The target was the DUF2922 domain-containing protein from Bacillus sp. FJAT-45350.

Target sequence: MSKVLQLVFNTMGGSKRTFNIVNPAEPVDPVAVKAAMDTIVAEDIFNEGIVSIDRARLTERNVDVIELPMA

Starting antibody Fv, each chain numbered sequentially: VH: EVQLVESGGGLVQPGGSLRLSCAASGFSVSSYAMTWVRQAPGKGLEWIGYIAAGDGNTYYASWAKSRSTISRDTSKNTVYLQMGSLRAEDMAVYYCARTAKYFPTLIIAWGQGTTVTVSS VL: AIRMTQSPSSFSASTGDRVTITCQASESISFFLSWYQQKPGKAPKLLIYYSIILRSGVPSRFSGSGSGTDFTLTISSLQPEDFATYYCAQTPYEPGKEVVFGGGTKVEIK

The predicted pose of the binder on its target:
Amino acid sequence: MSKVLQLVFNTMGGSKRTFNIVNPAEPVDPVAVKAAMDTIVAEDIFNEGIVSIDRARLTERNVDVIELPMA
Amino acid sequence: EVQLVESGGGLVQPGGSLRLSCAASGFSVSSYAMTWVRQAPGKGLEWIGYIAAGDGNTYYASWAKSRSTISRDTSKNTVYLQMGSLRAEDMAVYYCARTAKYFPTLIIAWGQGTTVTVSS
Amino acid sequence: AIRMTQSPSSFSASTGDRVTITCQASESISFFLSWYQQKPGKAPKLLIYYSIILRSGVPSRFSGSGSGTDFTLTISSLQPEDFATYYCAQTPYEPGKEVVFGGGTKVEIK
């Protein structure tokens, strides 16, 4: 199953804005991610209403296939 | 408003050198990494290098490192590219560019370019 | 230095078409990839950065995807102003790594 790197930001309206990067390279470098998120805030603040970084997180969903005895 | 104006292009002889200027307005050249990129006629974009914000460390593409120097003059708010040992393949439009504030390899704003022609 | 391979190098399309351009890195570059648009006689313009983030002012018909080595720029419904050459670029975080452009993809009117 794939992993998703979520970049989560606070917005002017108080809600969150999340960007999802599917199958990110690992290990995830927190310094590089922070630099990228700082850039997103600096360059896109008025278009998306983004005001600050909230968090970054790496999520994973695992699927184990159950092999069924088929006739 | 952010503006970048390149100058110093023109005709140069093989084996000679060029010195291009990039006059910036609307921001301080010491506050952002400043980048040079070139494009030969009918060809793609080729990154040359940049001068970092603050400390002014320089970084170059491996092909450019031995014969290129990027510098700046903060009092004139200007960035320079010097390149020696010119060849026909150095004929190109040379662009100056400003990067994102916190990411020195992300090119955001480009100048109009200045054309360098290398005679035979 | 890393190689960035774009495909196709050129193609013809009609207004309204869904257009997909791909970019492949010779080694993983995580999400540190940008897309630029260039029209003849003009400087390039940034469209997308960090693989998926639209630059402010870029129309929503443009989108990006990918991470690692394989990246895609998509134009959902091609408009007359979208006929241009598109470049991907590695935009590394690490000091000492080079910015590398792909060879470009020219989108021509059919």
């Amino acid at each position: 199953m794939s992993k998703v790197l979520q970049l989560v930001f606070n917005t002017m309206g108080g809600s969150k804005r999340t960007f999802n990067i599917v199958n990110p390279a690992e290990p995830v470098d927190p310094v590089a991610v922070k630099a990228a998120m700082d850039t997103i805030v600096a360059e896109d603040i008025f278009n998306e209403g983004i005001v600050s970084i909230d968090r970054a997180r790496l999520t994973e969903r695992n699927v184990d296939v159950i092999e069924l005895p088929m006739a | 408003e952010v503006q970048l104006v390149e100058s110093g292009g023109g005709l140069v002889q093989p084996g000679g050198s060029l010195r291009l200027s990039c006059a910036a307005s609307g921001f301080s050249v010491s506050s952002y990494a400043m980048t040079w990129v070139r494009q030969a006629p009918g060809k793609g974009l080729e990154w040359i290098g940049y001068i970092a914000a603050g400390d002014g460390n320089t970084y170059y593409a491996s092909w450019a490192k031995s014969r290129s120097t990027i510098s700046r003059d903060t009092s004139k708010n200007t960035v320079y590219l010097q390149m020696g040992s010119l060849r026909a393949e150095d004929m190109a439009v040379y662009y100056c560019a400003r990067t994102a504030k916190y990411f020195p390899t992300l090119i955001i704003a480009w100048g109009q370019g200045t054309t360098v022609t290398v005679s035979s | 230095a890393i190689r960035m391979t774009q495909s196709p190098s050129s193609f013809s399309a009609s207004t309204g078409d869904r257009v997909t351009i791909t970019c492949q890195a010779s080694e993983s570059i995580s999400f540190f990839l940008s897309w630029y648009q260039q029209k003849p006689g003009k400087a390039p313009k940034l469209l997308i950065y960090y693989s998926i983030i639209l630059r402010s002012g870029v129309p929503s018909r443009f989108s990006g995807s990918g991470s690692g080595t394989d990246f895609t720029l998509t134009i959902s419904s091609l408009q007359p102003e979208d006929f241009a050459t598109y470049y991907c670029a590695q935009t590394p975080y690490e000091p000492g790594k080079e910015v590398v452009f792909g060879g470009g993809t020219k989108v021509e009117i059919k």

All structures and effects on binding are a prediction model's estimates, not measurements.

## Variant 1: three aromatic positions

Together, heavy Y102I, light F31L and light Y93N sharply decreased the predicted affinity. Heavy Y102 had rested against target D38 and A42, light F31 against target L5, I21, V33 and A36, and light Y93 against target V31, A32 and A35. Removing three rings probably cost too much packing, but the variant could not be placed reliably, leaving its contacts unknown.

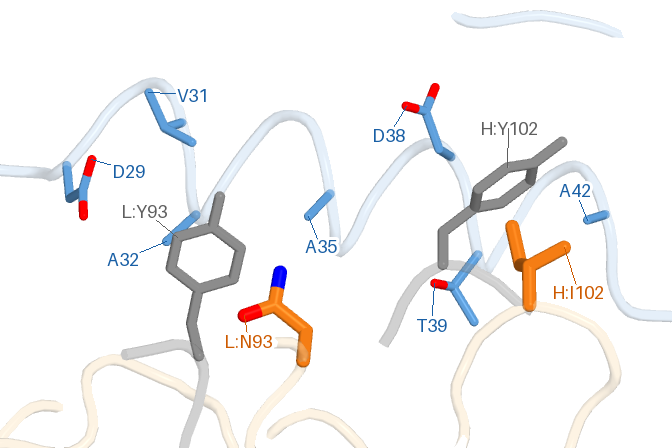
Heavy Y102I and light Y93N near target A32, A35, D38 and A42, with old side chains gray, new ones orange and target residues blue. Each close-up shows one of several predicted models, with close polar atoms joined by dashes; the description keeps to bonds found in a majority of the models.

## Variant 2: light 91

According to the model, light T91S likely enhanced binding, and this variant became the baseline. Neither side chain made a lasting contact with the target. Dropping the methyl group may have let CDR-L3 settle more comfortably, though the contacts offered no explanation.

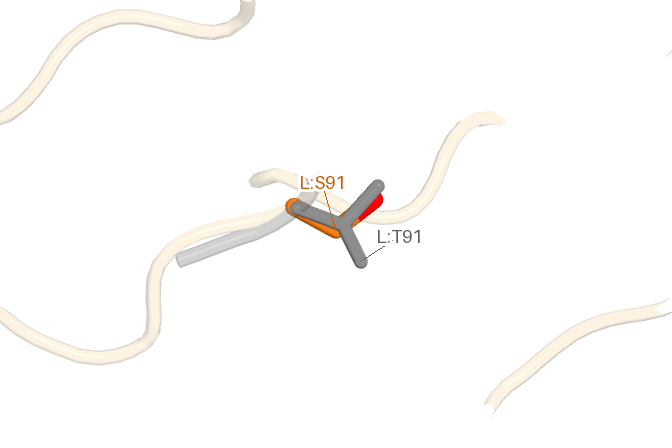
Light T91S, with no target residue close enough to draw.

## Variant 3: three polar replacements

Heavy Y102T, heavy F103N and light I52Q seemed to help predicted binding, and all were carried forward. Heavy T102 exchanged the tyrosine's packing for hydrogen bonds to the side chain and backbone of target T39, while heavy N103 gave up target A35 and A36. Light Q52 left target F19, packed against I21 and V22, and hydrogen-bonded to the V22 backbone.

Target E43 also gained a salt bridge from heavy R98, packing from heavy A100 and a backbone hydrogen bond from heavy K101. These polar contacts plausibly outweighed the lost packing, though no replacement was tested alone.

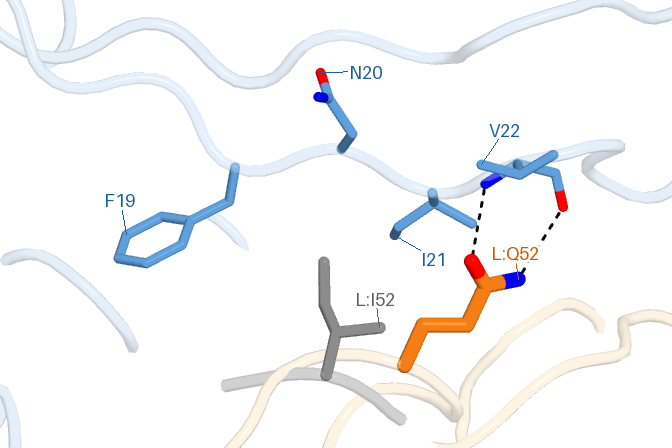
Light I52Q beside target F19, N20, I21 and V22.

## Variant 4: light 49, 56 and 93

Carrying light Y49Q, S56N and Y93R, the binder was predicted to be severely impaired relative to the baseline. Light Y49, a framework residue, had covered target I40 and F46, whereas glutamine only grazed I40. Light R93 kept target A35 but lost A32, and light Q52 stopped packing against target V22. Closer contact between light N56 and target N47 apparently could not repay the lost hydrophobic cover.

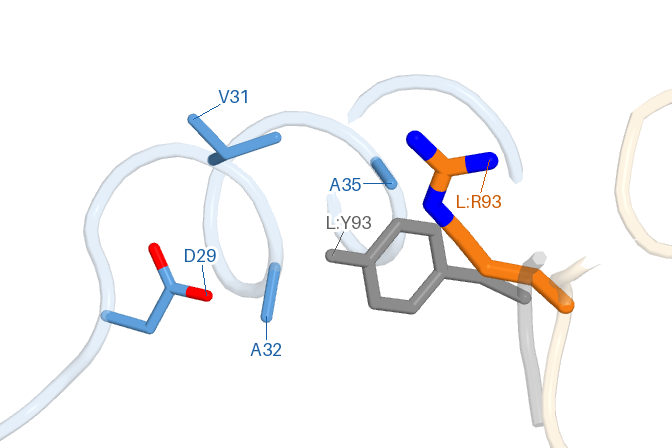
Light Y93R near target V31, A32 and A35.

## Variant 5: light 32

Following light F32D, the target was expected to be bound less well than by the baseline. The phenylalanine had lain across target A32 and A36, and aspartate found no stable partner, although light F31 picked up target A32. Helical alanines offer a flat, nonpolar surface that presumably suited a ring better than a carboxylate.

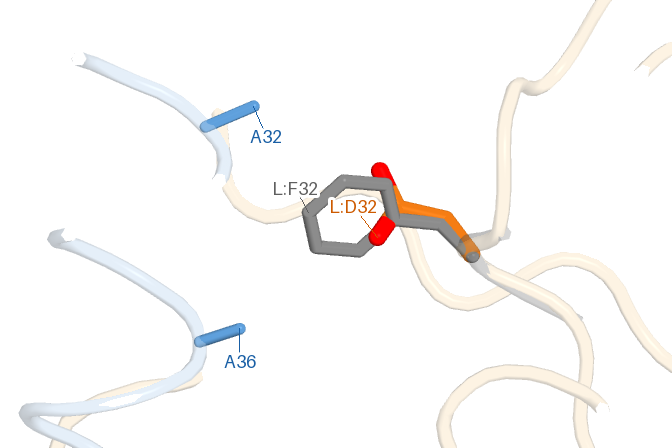
Light F32D beside target A32 and A36.

## Variant 6: light 31, 56 and 93

Light F31W, S56G and Y93K greatly lowered the modelled affinity. Tryptophan retained the phenylalanine's contacts and added target P24, lysine still reached target A32 and A35, and light 56 stayed peripheral. Light F32 lost target A36, perhaps displaced by its larger neighbor, but such modest changes did not explain so large a drop.

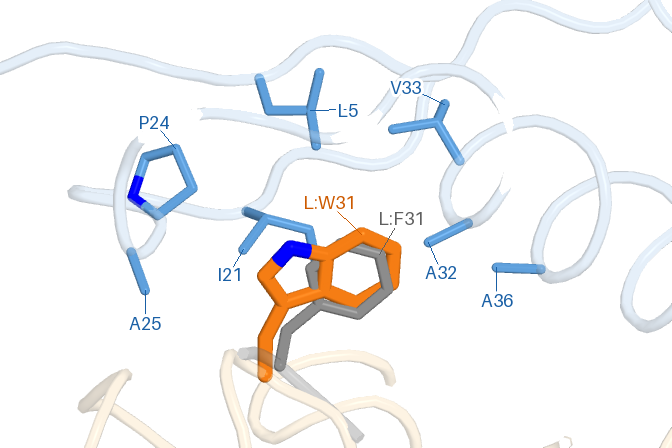
Light F31W among target L5, I21, P24, V33 and A36.

## Variant 7: CDR-L2

The model indicated that light Y50S, Q52L and R55F likely diminished binding by a wide margin. Serine lost the tyrosine's hydrogen bond to target T39 and most of its contact with A36 and I40. Leucine packed against target F19 and I21 but had no amide to offer the V22 backbone. Light F55 merely brushed target E43, whose salt bridge with heavy R98 disappeared. Any of these losses could have contributed.

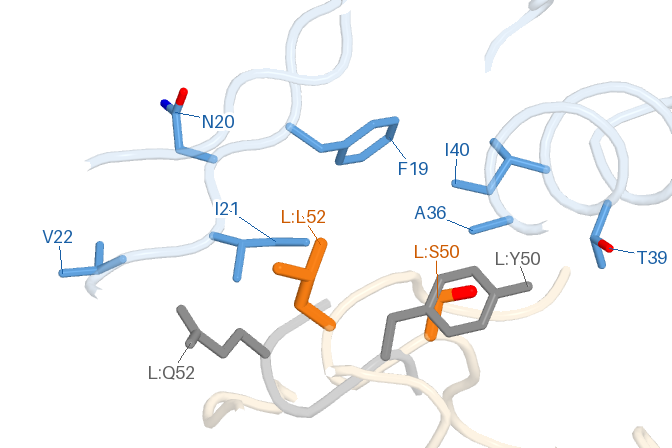
Light Q52L and Y50S near target I21, V22, A36, T39 and I40.

## Variant 8: heavy 100, light 50 and 93

Heavy A100G with light Y50F and Y93D appeared to hurt computed binding. Glycine surrendered the alanine's packing against target E43. Light F50 held target A36 but lost I40 and the T39 hydrogen bond, and light Y49 also came off target I40. Light D93 traded target A32 for a hydrogen bond to T39. The thinner packing along the helix was a likely cost.

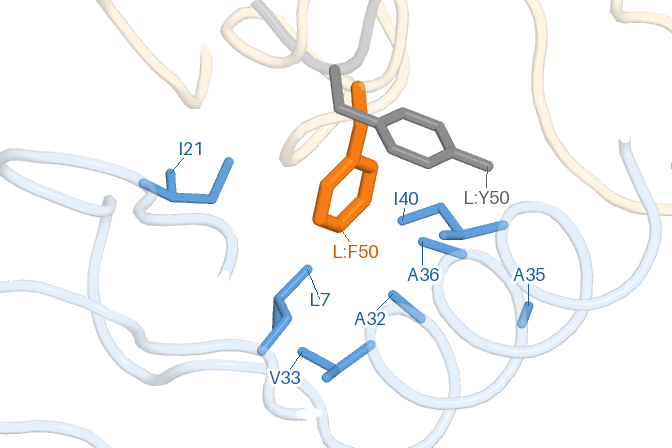
Light Y50F near target I21, A36 and I40.

## Variant 9: heavy 102 and 103, light 52

With heavy T102Y, heavy N103F and light Q52N, predicted binding fell far below the baseline. The restored rings packed against target A35, D38 and A42, but heavy 102 no longer hydrogen-bonded to target T39. Light N52, a methylene shorter than glutamine, bonded to the backbone of target N20 instead of V22, and light S67 lost target P24 and A25. Extra aromatic packing seemed a poor substitute for those contacts.

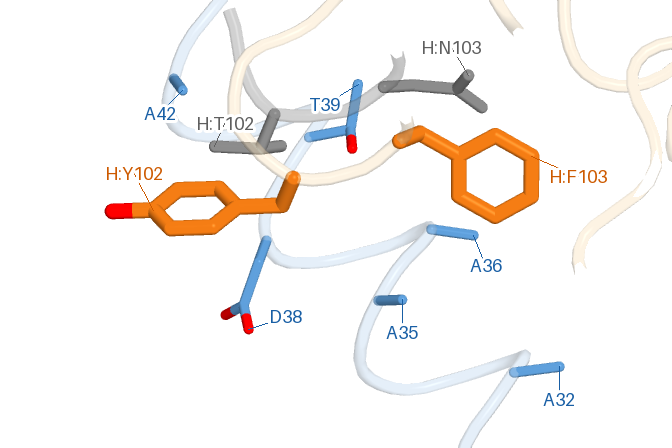
Heavy T102Y and N103F near target A35, D38, T39 and A42.

## Variant 10: heavy 98, light 30 and 53

After heavy R98K, light S30M and light I53L, the target was predicted to be bound about as well as by the baseline, which was retained. Lysine did not preserve the salt bridge to target E43, while leucine kept the contact with target F19. Light M30 reached target A32, heavy L106 and light L46 met target F46, and light S56 hydrogen-bonded to target E48. Gains and losses may have cancelled.

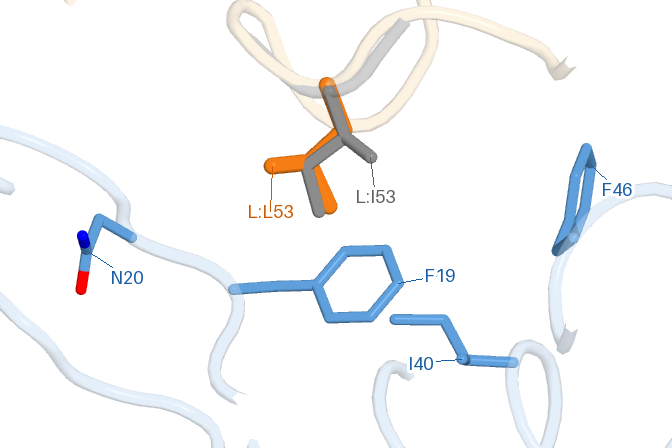
Light I53L near target F19, I40 and F46.

## Variant 11: heavy 102, light 52 and 91

Heavy T102Y, light Q52N and light S91T decreased the computed affinity substantially. As in variant 9, tyrosine replaced the hydrogen bonds to target T39 with packing, and asparagine turned to target N20. Light 91 still had no steady contact, and heavy R98 lost its salt bridge. The repeated result cast suspicion on the shared pair of replacements without separating them.

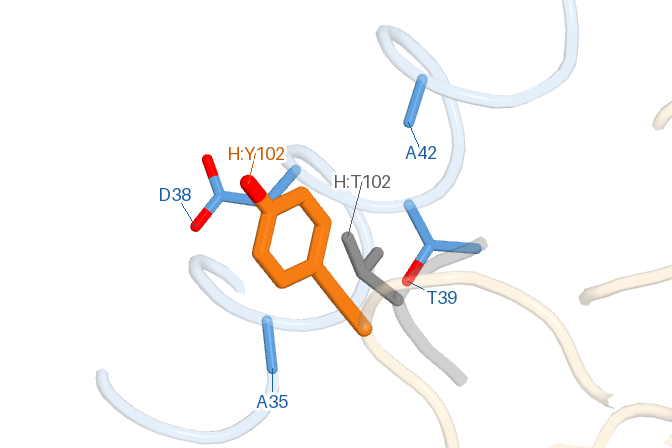
Heavy T102Y beside target D38, T39 and A42.

## Variant 12: heavy 106, light 31 and 51

By the model's account, heavy L106V, light F31L and light S51T likely weakened binding greatly, and no dependable pose emerged. Heavy L106 and light S51 had only skimmed the target, whereas light F31 had covered a broad hydrophobic patch. Light F31L, shared with the similarly unplaceable variant 1, was the natural suspect, though never tested alone.

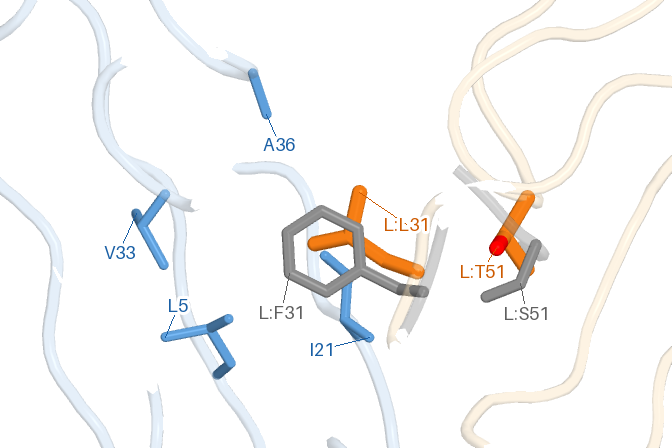
Light F31L and S51T near target L5, I21, V33 and A36.

## Variant 13: light 50

Light Y50T seemed to hurt predicted binding. Threonine made only glancing contact with target I21 and A36, giving up the tyrosine's packing against A36 and I40 and its hydrogen bond to T39. The heavy R98 salt bridge and the packing of light Q52 against target V22 went too. A hydroxyl on a short side chain apparently could not stand in for the ring.

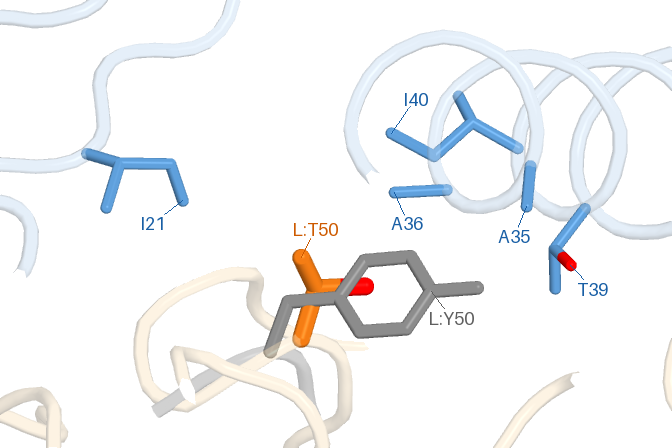
Light Y50T near target A36, T39 and I40.

## Variant 14: heavy 32 and 102, light 50

Carrying heavy Y32Q, heavy T102G and light Y50F, the binder was improved in modelled binding and became the baseline. Heavy Q32 hydrogen-bonded to target E43, which the tyrosine had scarcely reached. Heavy G102 held target T39 through its own backbone, and light F50 packed against target A36, T39 and I40 without needing a hydroxyl.

Heavy A100 and L106 also gained target F46, and heavy I108 gained target E43, suggesting that CDR-H3 sat more snugly. Since light Y50F also appeared in variant 8, it looked tolerated in suitable company, with no evidence of a benefit of its own.

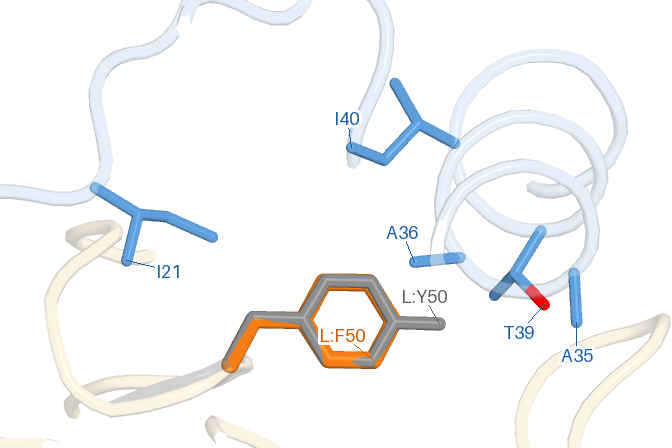
Light Y50F beside target A36, T39 and I40.

## Variant 15: heavy 103 and 106, light 56

Following heavy N103G, heavy L106P and light S56A, binding was expected to be weaker than the baseline's. Heavy 103 and light 56 had little contact before or after. Proline, however, met target T39 where leucine had covered target F46. Heavy A100 also left target F46, and heavy Q32 and G102 lost their hydrogen bonds. Introducing both glycine and proline may have reshaped CDR-H3.

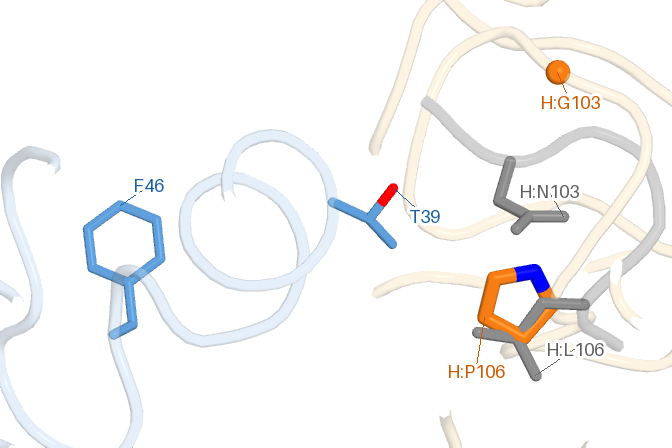
Heavy L106P and N103G near target T39 and F46.

## Variant 16: heavy 98, light 50 and 56

Heavy R98L, light F50T and light S56G strongly reduced the predicted affinity. Leucine could not form the salt bridge to target E43, threonine again failed to cover target A36 and I40, and glycine shed only marginal contacts. The hydrogen bonds from heavy Q32 and G102 also vanished, so the grip of both chains probably suffered.

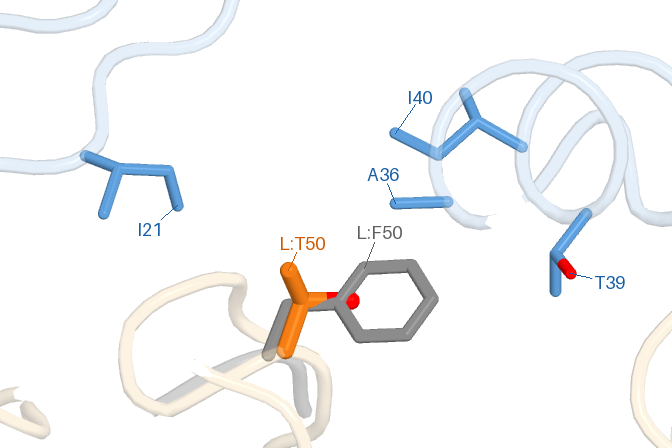
Light F50T near target I21, A36, T39 and I40.

## Variant 17: heavy 101, light 51 and 55

The model suggested that heavy K101N, light S51I and light R55F likely diminished binding severely. Local contacts explained little: heavy N101 kept target A42 and E43 and added a backbone hydrogen bond to target T39, while both light positions remained marginal. However, target E43 lost its bonds to heavy Q32 and R98. Light F55 had also brushed that glutamate in variant 7, so it may have disturbed the polar surroundings.

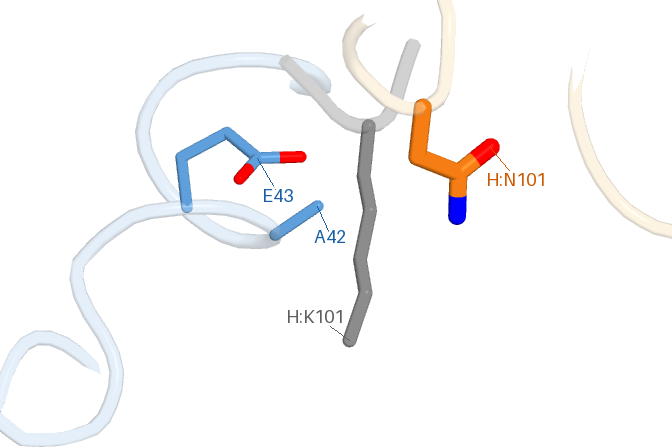
Heavy K101N beside target A42 and E43.

## Variant 18: heavy 98 and 101, light 50

Heavy R98D, heavy K101R and light F50H appeared to hurt computed binding badly. Aspartate removed the salt bridge and may have repelled target E43. Heavy R101 preserved the lysine's contacts, and light H50 kept target A36 and I40 but lost T39. The hydrogen bonds from heavy Q32 and G102 were again lost, along with heavy A100's contact with target F46.

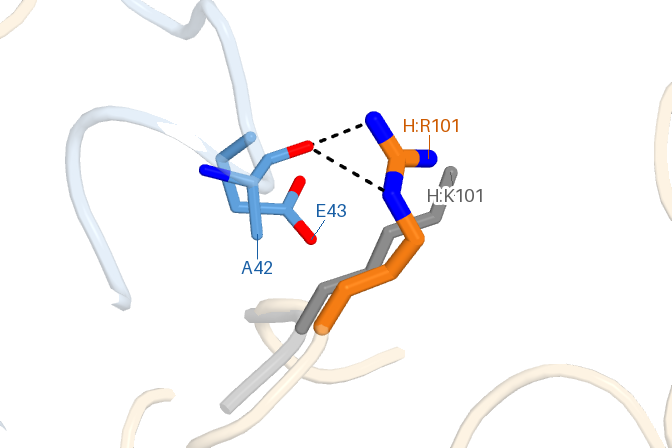
Heavy K101R beside target A42 and E43.

## What the predictions favored

The best design was variant 14, predicted to bind far better than the start and with a confidently modelled interface. It carried heavy Y32Q, Y102G and F103N, and light Y50F, I52Q and T91S.

Final sequence: VH: EVQLVESGGGLVQPGGSLRLSCAASGFSVSSQAMTWVRQAPGKGLEWIGYIAAGDGNTYYASWAKSRSTISRDTSKNTVYLQMGSLRAEDMAVYYCARTAKGNPTLIIAWGQGTTVTVSS VL: AIRMTQSPSSFSASTGDRVTITCQASESISFFLSWYQQKPGKAPKLLIYFSQILRSGVPSRFSGSGSGTDFTLTISSLQPEDFATYYCAQSPYEPGKEVVFGGGTKVEIK

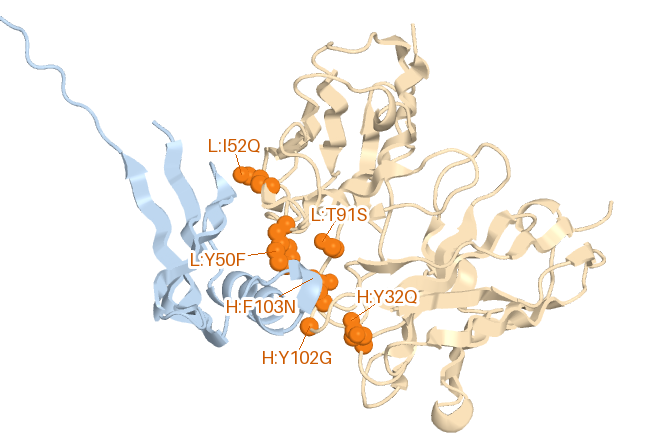
The final complex, with the target pale blue, the binder pale orange and side chains that differ from the start as orange spheres.

On the light chain, the predictions favored aromatic cover for the target's nonpolar surface. Single replacements supported a ring at light 32, over target A32 and A36, and at light 50, over target A36 and I40. Combined replacements pointed less directly to keeping light F31, Y49 and Y93. Glutamine at light 52 had the reach to bond to the backbone of target V22, and serine was preferred to threonine at light 91.

On the heavy chain, they favored polar partners for target E43, namely R98, Q32 and the backbone of heavy 101. A small residue at heavy 102 could hydrogen-bond to target T39, while aliphatic heavy A100, L106 and I108 covered target F46.

They argued against aspartate at light 32 and short polar side chains at light 50. With less certainty, because other replacements came along, they also disfavored leucine or tryptophan at light 31, asparagine at light 52, phenylalanine at light 55, tyrosine at heavy 102, proline at heavy 106 and removal of the positive charge at heavy 98.